Q: What are the target and the starting design, and how do they sit together?

A: The target is PrcB C-terminal, from Salegentibacter: MKTITENISRGLLIVLSLLFFSSCSEDDLNAEEIYFESIARHYLTTGEGFAELQLVIRDRESWEELLAQLNSVNDQTKYFSRTEFNFSEEILLVVIDKFRPNGGHSIAVSTLLEKDGEIIALITKPQQGNPTTMVMQPYHIITIEKTNKNIGFIKEYK

The starting design is a 64-residue minibinder: QSLLITRDINYKTEKGKVKKYEVTFDFPLSEDSSKESFEKERKRALKIFKEIIEKLDKEEEEKQ

This is the structural model for those sequences.
Amino acid sequence: MKTITENISRGLLIVLSLLFFSSCSEDDLNAEEIYFESIARHYLTTGEGFAELQLVIRDRESWEELLAQLNSVNDQTKYFSRTEFNFSEEILLVVIDKFRPNGGHSIAVSTLLEKDGEIIALITKPQQGNPTTMVMQPYHIITIEKTNKNIGFIKEYK
Amino acid sequence: QSLLITRDINYKTEKGKVKKYEVTFDFPLSEDSSKESFEKERKRALKIFKEIIEKLDKEEEEKQ
Repeated sequence: MKTITENISRGLLIVLSLLFFSSCSEDDLNAEEIYFESIARHYLTTGEGFAELQLVIRDRESWEELLAQLNSVNDQTKYFSRTEFNFSEEILLVVIDKFRPNGGHSIAVSTLLEKDGEIIALITKPQQGNPTTMVMQPYHIITIEKTNKNIGFIKEYK
Repeated sequence: QSLLITRDINYKTEKGKVKKYEVTFDFPLSEDSSKESFEKERKRALKIFKEIIEKLDKEEEEKQ
């Protein structure tokens, strides 16, 4: 799997301002919610080696590689609703939060939408920490029906 | 195999608040993939994401 990160400068803010004014046409969002199955919402400890990331897992080899890393410190599979997947019929979406120096954090794919042939996962952080000395790296793993459509993730910085 | 591309988007609400989003695109690769086809799909996906962000923020403001 190959990942390329591109950062957009503040120059695009001017373009987004034009979009704000054009919104006066009041079109409803033409998007359809997509069913997904939640496999696991839990957290990692230090040492697993993950950066903050979003992944689409489309085959068994990629899944087994990810799973080996997930399990590299603690057995994460005991938190999964199931561990067997048929990648001819389904794919996995994985979101991993950044490392947090305190407990009470979570991350979730809250909604999947399909719009104009694109699948979009909305990422939320429903719990944003408490005053504990626990360290954690939250994650959420879901499965959806196999698709060749482009998949994207939207995450608000808060 | 796929190509994963991440971009930051700044969105200015009607009240002048600037919200920052991170959007990530996952493009399935094929033998027919080209630099031009990826750029076209990236621009198309970015437009869709901006429309979704606009609607979600508008709905959030209406709840306040």

All structures and effects on binding here are computed estimates, untested by experiment. The binder's second strand pairs with the target's edge strand, with K20, E22, T24 and D26 making backbone hydrogen bonds to target Y157, K155, F153 and I151. Alongside, the binder's helix lays F49, I52 and L56 against a hydrophobic patch that includes target I120, L122 and I154.

Q: What does the first step, E22D/K58E, do?

A: It comes out behind in the prediction. Aspartate keeps the backbone pairing but loses the salt bridge to target K155 and the hydrogen bond to Y157, plausibly because it is a carbon shorter. Helix position 58 gives up only a faint contact, and the pose shifts. The start remains the current lead.

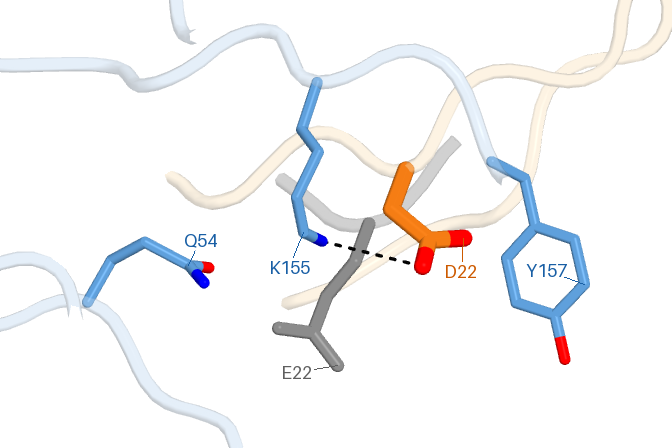
E22D near target Q54, K155 and Y157, with the old side chain gray, the new one orange and target residues blue. These views use one predicted model apiece and draw its polar contacts as dashes; some don't hold up in repeat predictions, and the text doesn't count them.

Q: What about D8I/F49M?

A: The calculation rates it about level, so the current lead stays. On the first strand, I8 trades a hydrogen bond to target Y157 for nonpolar contact. M49 meets target I120, G152 and I154 just as phenylalanine does, suggesting that a flexible chain can fill the same space.

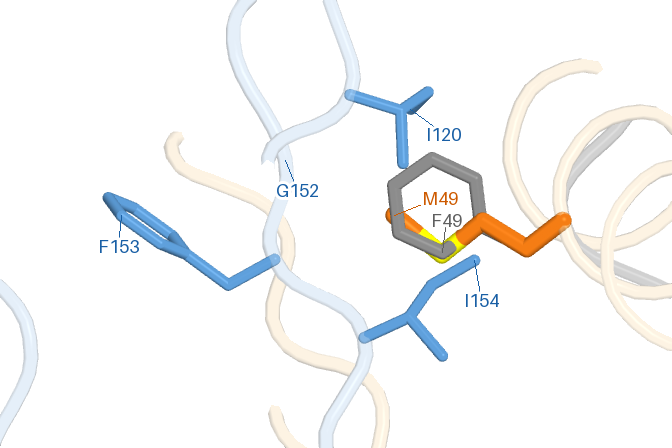
F49M beside target I120, G152, F153 and I154.

Q: And L3E/E54Q?

A: That pair is less likely to bind, by the model, and is dropped. Binder position 3 has no lasting target contact either way, and 54 only loses a brush with target F20. The pose moves, but the contacts don't explain the decline.

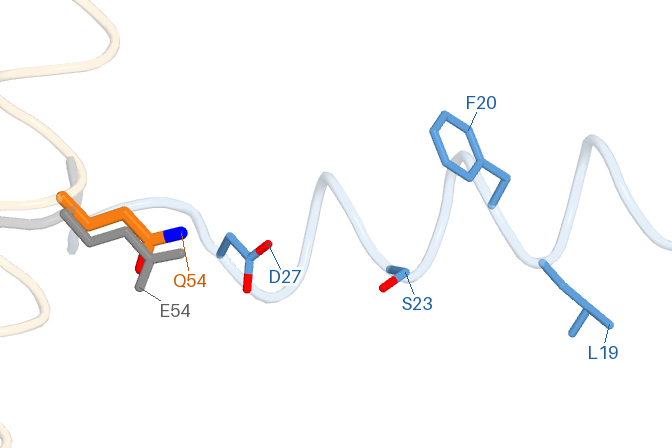
E54Q with target L19, F20, S23 and D27.

Q: How does K20R/E41R fare?

A: The calculation disfavors it. R20 holds target Y157 as lysine does. On the helix, R41 keeps the hydrogen bond to target N150 and removes a like-charge pairing with E118. That sounds helpful, so the contacts leave this loss unexplained.

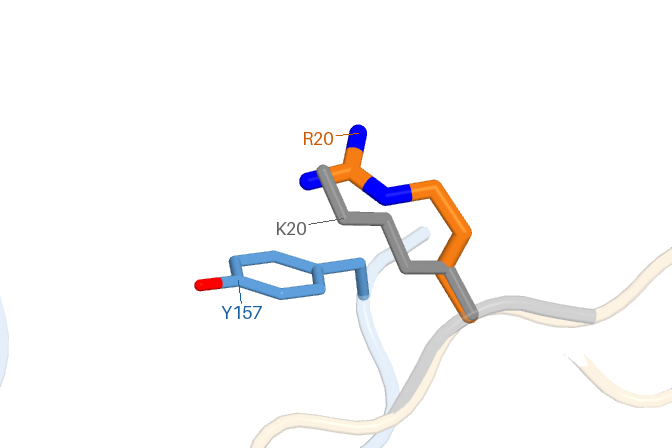
K20R next to target Y157.

Q: What happens with V23N/E41Q?

A: It falls far behind in the prediction, and the model finds no reliable placement for it. In the current lead, V23 rests against target I154 from the pairing strand. Asparagine is polar and a poorer strand former, which may undermine that edge, though E41Q could contribute.

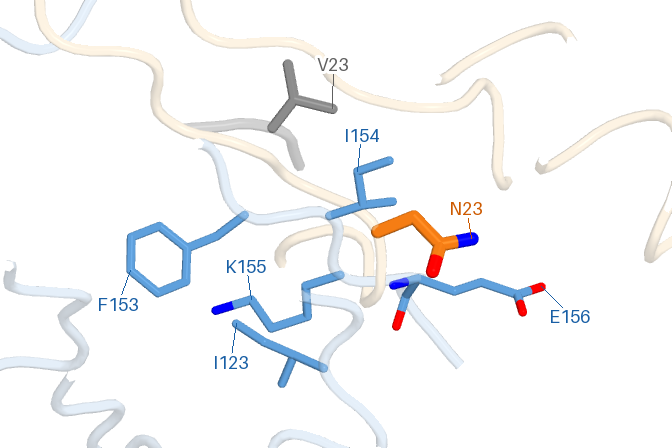
V23N laid onto the earlier pose, near target F153, I154 and K155.

Q: And Y21N/E41N?

A: This variant is far less likely to bind, by the model, and its position on the target is also uncertain. Binder Y21 covers target I154 and E156, which a small amide could hardly do. Again, the mutation at 41 prevents assigning the loss to one site.

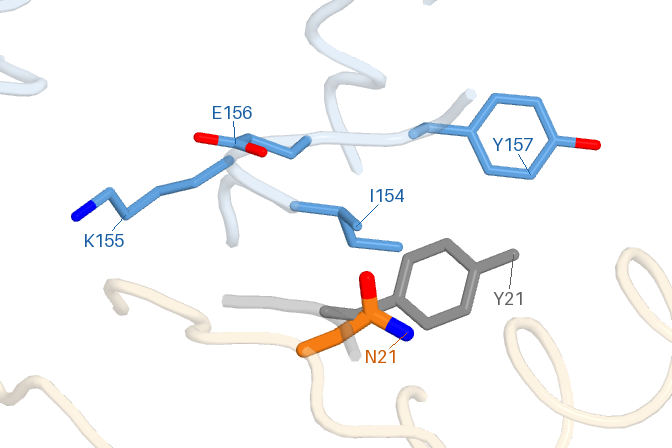
Y21N with target I154, K155, E156 and Y157.

Q: What comes of K12L/F49L/K50R?

A: The prediction puts it behind the current lead. L49 still meets target I120 and I154 but misses G152, perhaps because leucine has less reach. In the shifted pose, binder F25 picks up G152, while I52 loses target I154. Positions 12 and 50 have little or no target contact.

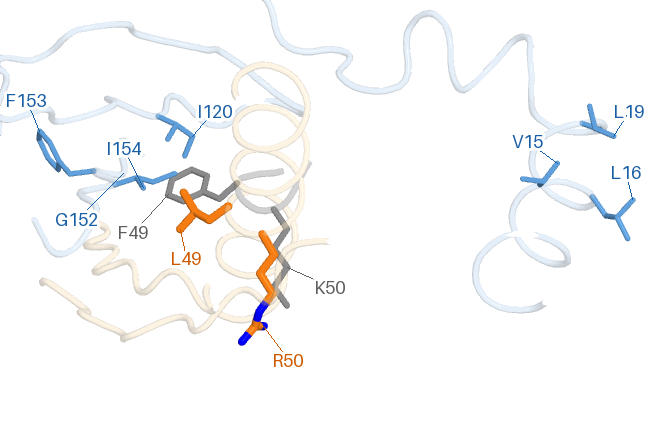
F49L/K50R with target residues including I120, G152 and I154.

Q: What does D26W do alone?

A: It is disfavored by the calculation. Tryptophan keeps the backbone bond to target I151 and spreads over L55, V56 and F153, but the salt bridge to R58 disappears and the pose shifts. The charge pair seems worth more here than added hydrophobic surface. The start is still the current lead.

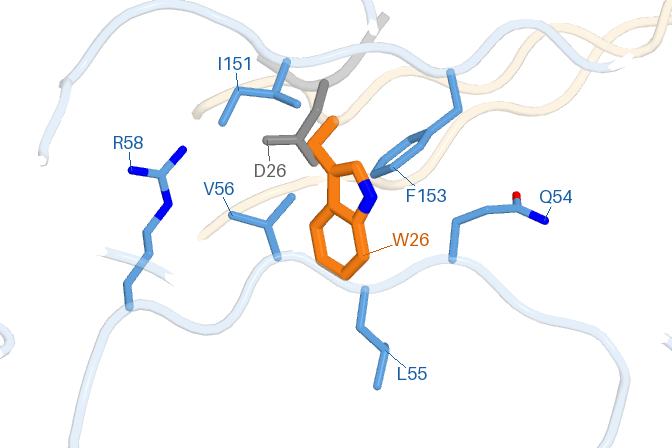
D26W among target L55, V56, R58, I151 and F153.

Q: How about R44Q/F49M?

A: It comes out ahead in the prediction and becomes the current lead. Helix residue R44 had a salt bridge to target E118 and a hydrogen bond to the D116 backbone, whereas Q44 only grazes D116. M49 keeps the same hydrophobic partners. As the pose shifts, binder E41 no longer sits close to target E118, possibly easing repulsion. F49M was part of a level result earlier, which hints at a role for Q44, but neither mutation is tested alone.

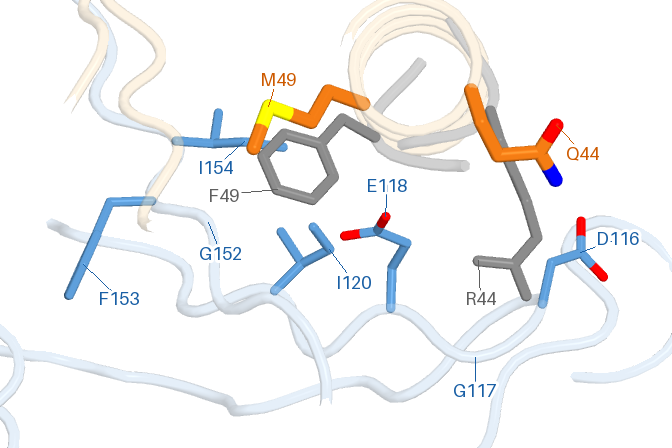
R44Q/F49M near target D116, E118, I120, G152 and I154.

Q: What is the effect of F25Q?

A: The model makes it more likely to bind, so it is carried forward. Both side chains make only marginal contact with target I151 and G152. The gains lie elsewhere: binder P28 meets target K149, and A45 meets E118. Removing the ring may let strand and helix settle more closely on the target.

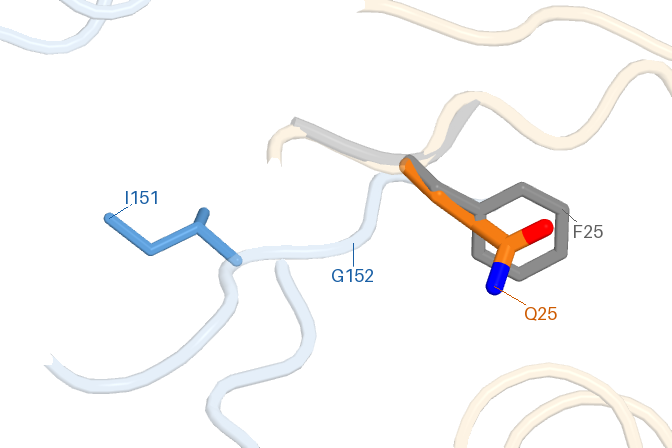
F25Q beside target I151 and G152.

Q: And D8R/E22D/K58W?

A: The calculation disfavors this set against the current lead. R8 lies against target Y157 without aspartate's hydrogen bond. D22 again loses the K155 salt bridge and now sits near the like charge of target E52. W58 finds target K2, but the contacts just gained by binder P28 and A45 disappear.

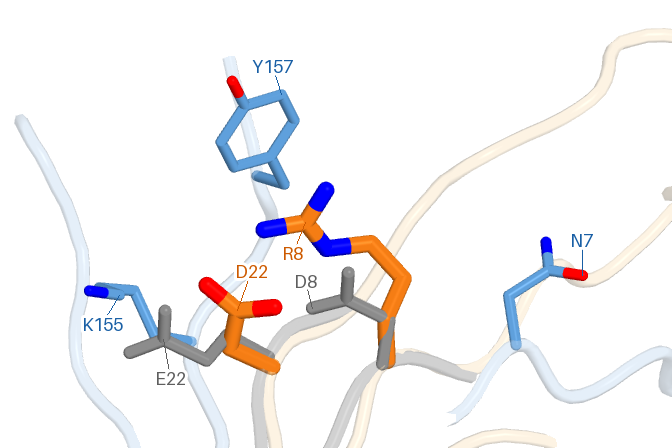
D8R/E22D near target N7, K155 and Y157, with the old binder laid onto the new pose.

Q: What about Q25F/M49F/D57E?

A: It lands far behind in the prediction. The restored phenylalanines make the same contacts as the residues they replace, but binder P28 loses the target's N148–N150 loop. On the helix, E57 also brings negative charge near target E156. Both bulk and repulsion could be responsible.

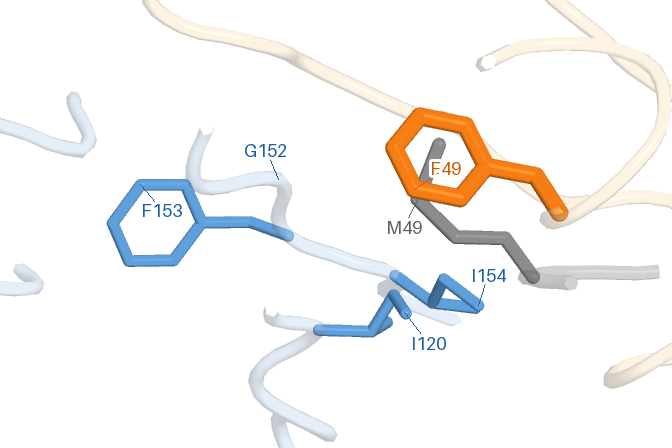
M49F against target I120, G152, F153 and I154.

Q: How does E22M/D26R/A45V turn out?

A: It is strongly disfavored by the calculation. M22 keeps its backbone pairing but cannot form a salt bridge with target K155. R26 loses both the R58 salt bridge and the I151 backbone bond, reaching the backbone of target Q54 instead. V45 still touches target E118. Losing both acidic anchors is a likely cause.

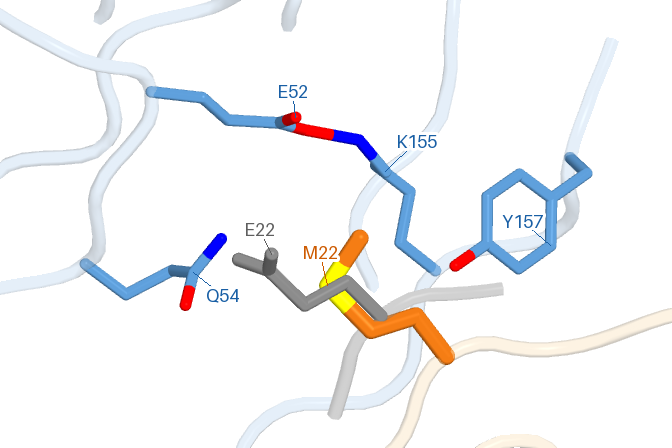
E22M near target E52, Q54, K155 and Y157.

Q: And E22D/T24N?

A: By the model, it is much less likely to bind, with no dependable pose. In the current lead, T24 hydrogen-bonds to target Q54 and pairs with F153. Threonine favors strands more than asparagine does, so replacing it while shortening E22 may weaken neighboring rungs of the pairing.

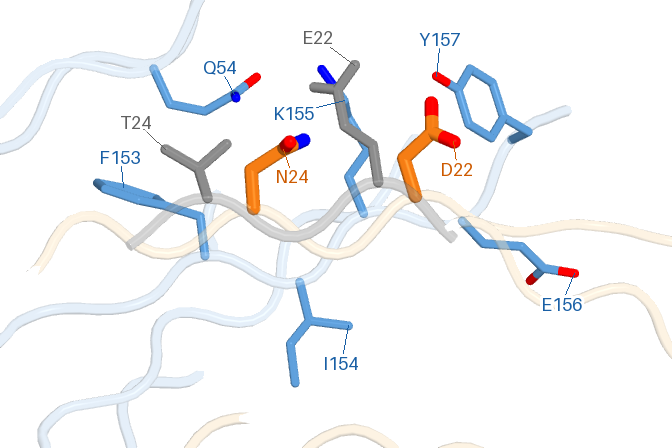
E22D/T24N laid onto the earlier pose, near target Q54, F153, K155 and Y157.

Q: What does D8I/F27I/E59L do?

A: The calculation favors it, making it the current lead. I8 lets go of target Y157, I27 keeps phenylalanine's contact with N150, and L59, previously out of contact, brushes target S25 and D28. Binder I52 gains target K115 and L56 gains L29, while E22 loses Y157 and E51 loses its K115 salt bridge. Closer helix packing may outweigh those losses, but no single mutation can be credited.

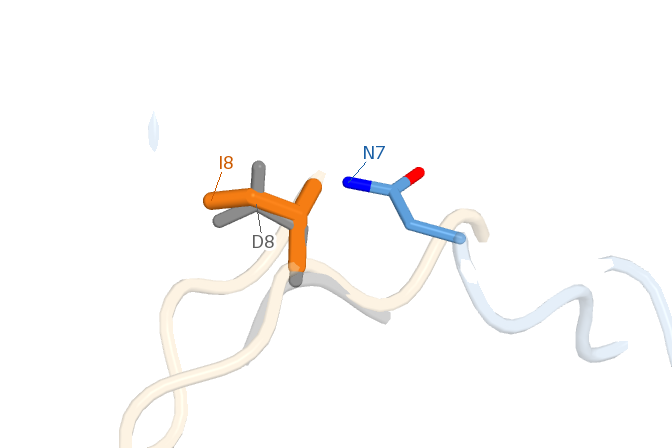
D8I near target N7, with the old binder laid onto the new pose.

Q: And I48V/E51Q/E54Q?

A: The prediction is essentially unchanged, and the current lead stays. The smaller V48 keeps target K115 and E118 but loses D116, while Q51 lies more fully against K115. Binder position 54 remains clear of the target. This part of the helix appears tolerant of conservative changes.

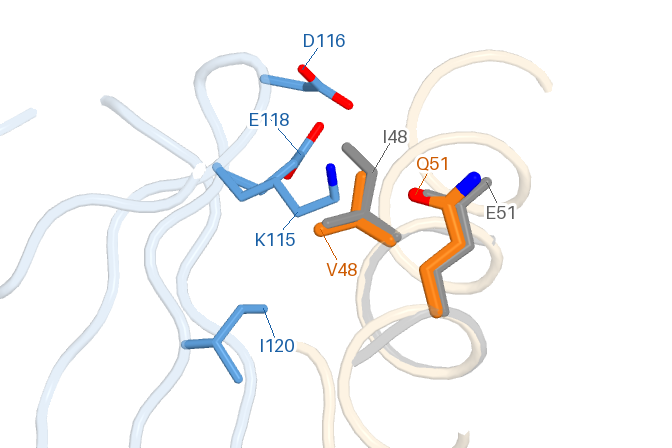
I48V/E51Q near target K115, D116, E118 and I120, with the old binder laid onto the new pose.

Q: Which design is best overall?

A: The one carrying D8I/F25Q/F27I/R44Q/F49M/E59L, which comes out far ahead of the start in the prediction and has a confidently modeled interface: QSLLITRIINYKTEKGKVKKYEVTQDIPLSEDSSKESFEKERKQALKIMKEIIEKLDKLEEEKQ

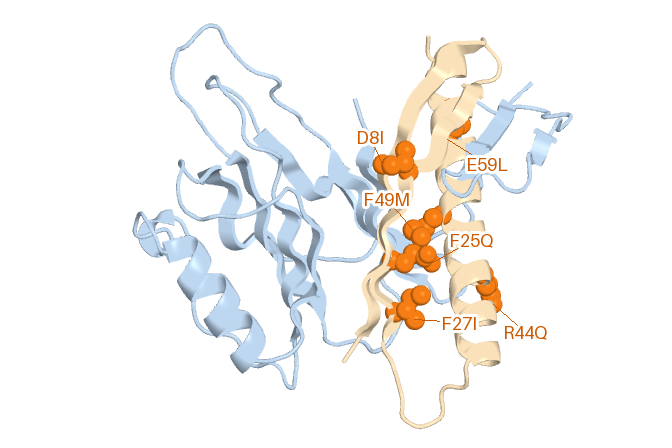
The final complex, with the target pale blue, the binder pale orange and side chains that differ from the start as orange spheres.

Q: What does this target want from a binder?

A: The predictions favor an intact pairing strand through binder positions 20 to 26. That means glutamate at 22 to reach target K155, threonine at 24 beside Q54, aspartate at 26 for R58, and the hydrophobic Y21 and V23 near I154. Glutamine is preferred to phenylalanine at 25, with P28 resting on the target's N148–N150 loop.

On the helix, they favor nonpolar side chains at 48, 49, 52, 53 and 56, with methionine serving well at 49, to cover the patch around target I120, L122, I154 and L29. Salt bridges from binder 44 and 51 appear dispensable.

The calculations argue against giving up the acid at 26. With less certainty, since these mutations come in combinations, they also discourage shortening or neutralizing E22, putting asparagine at 21, 23 or 24, replacing E41, and adding negative charge near target E156.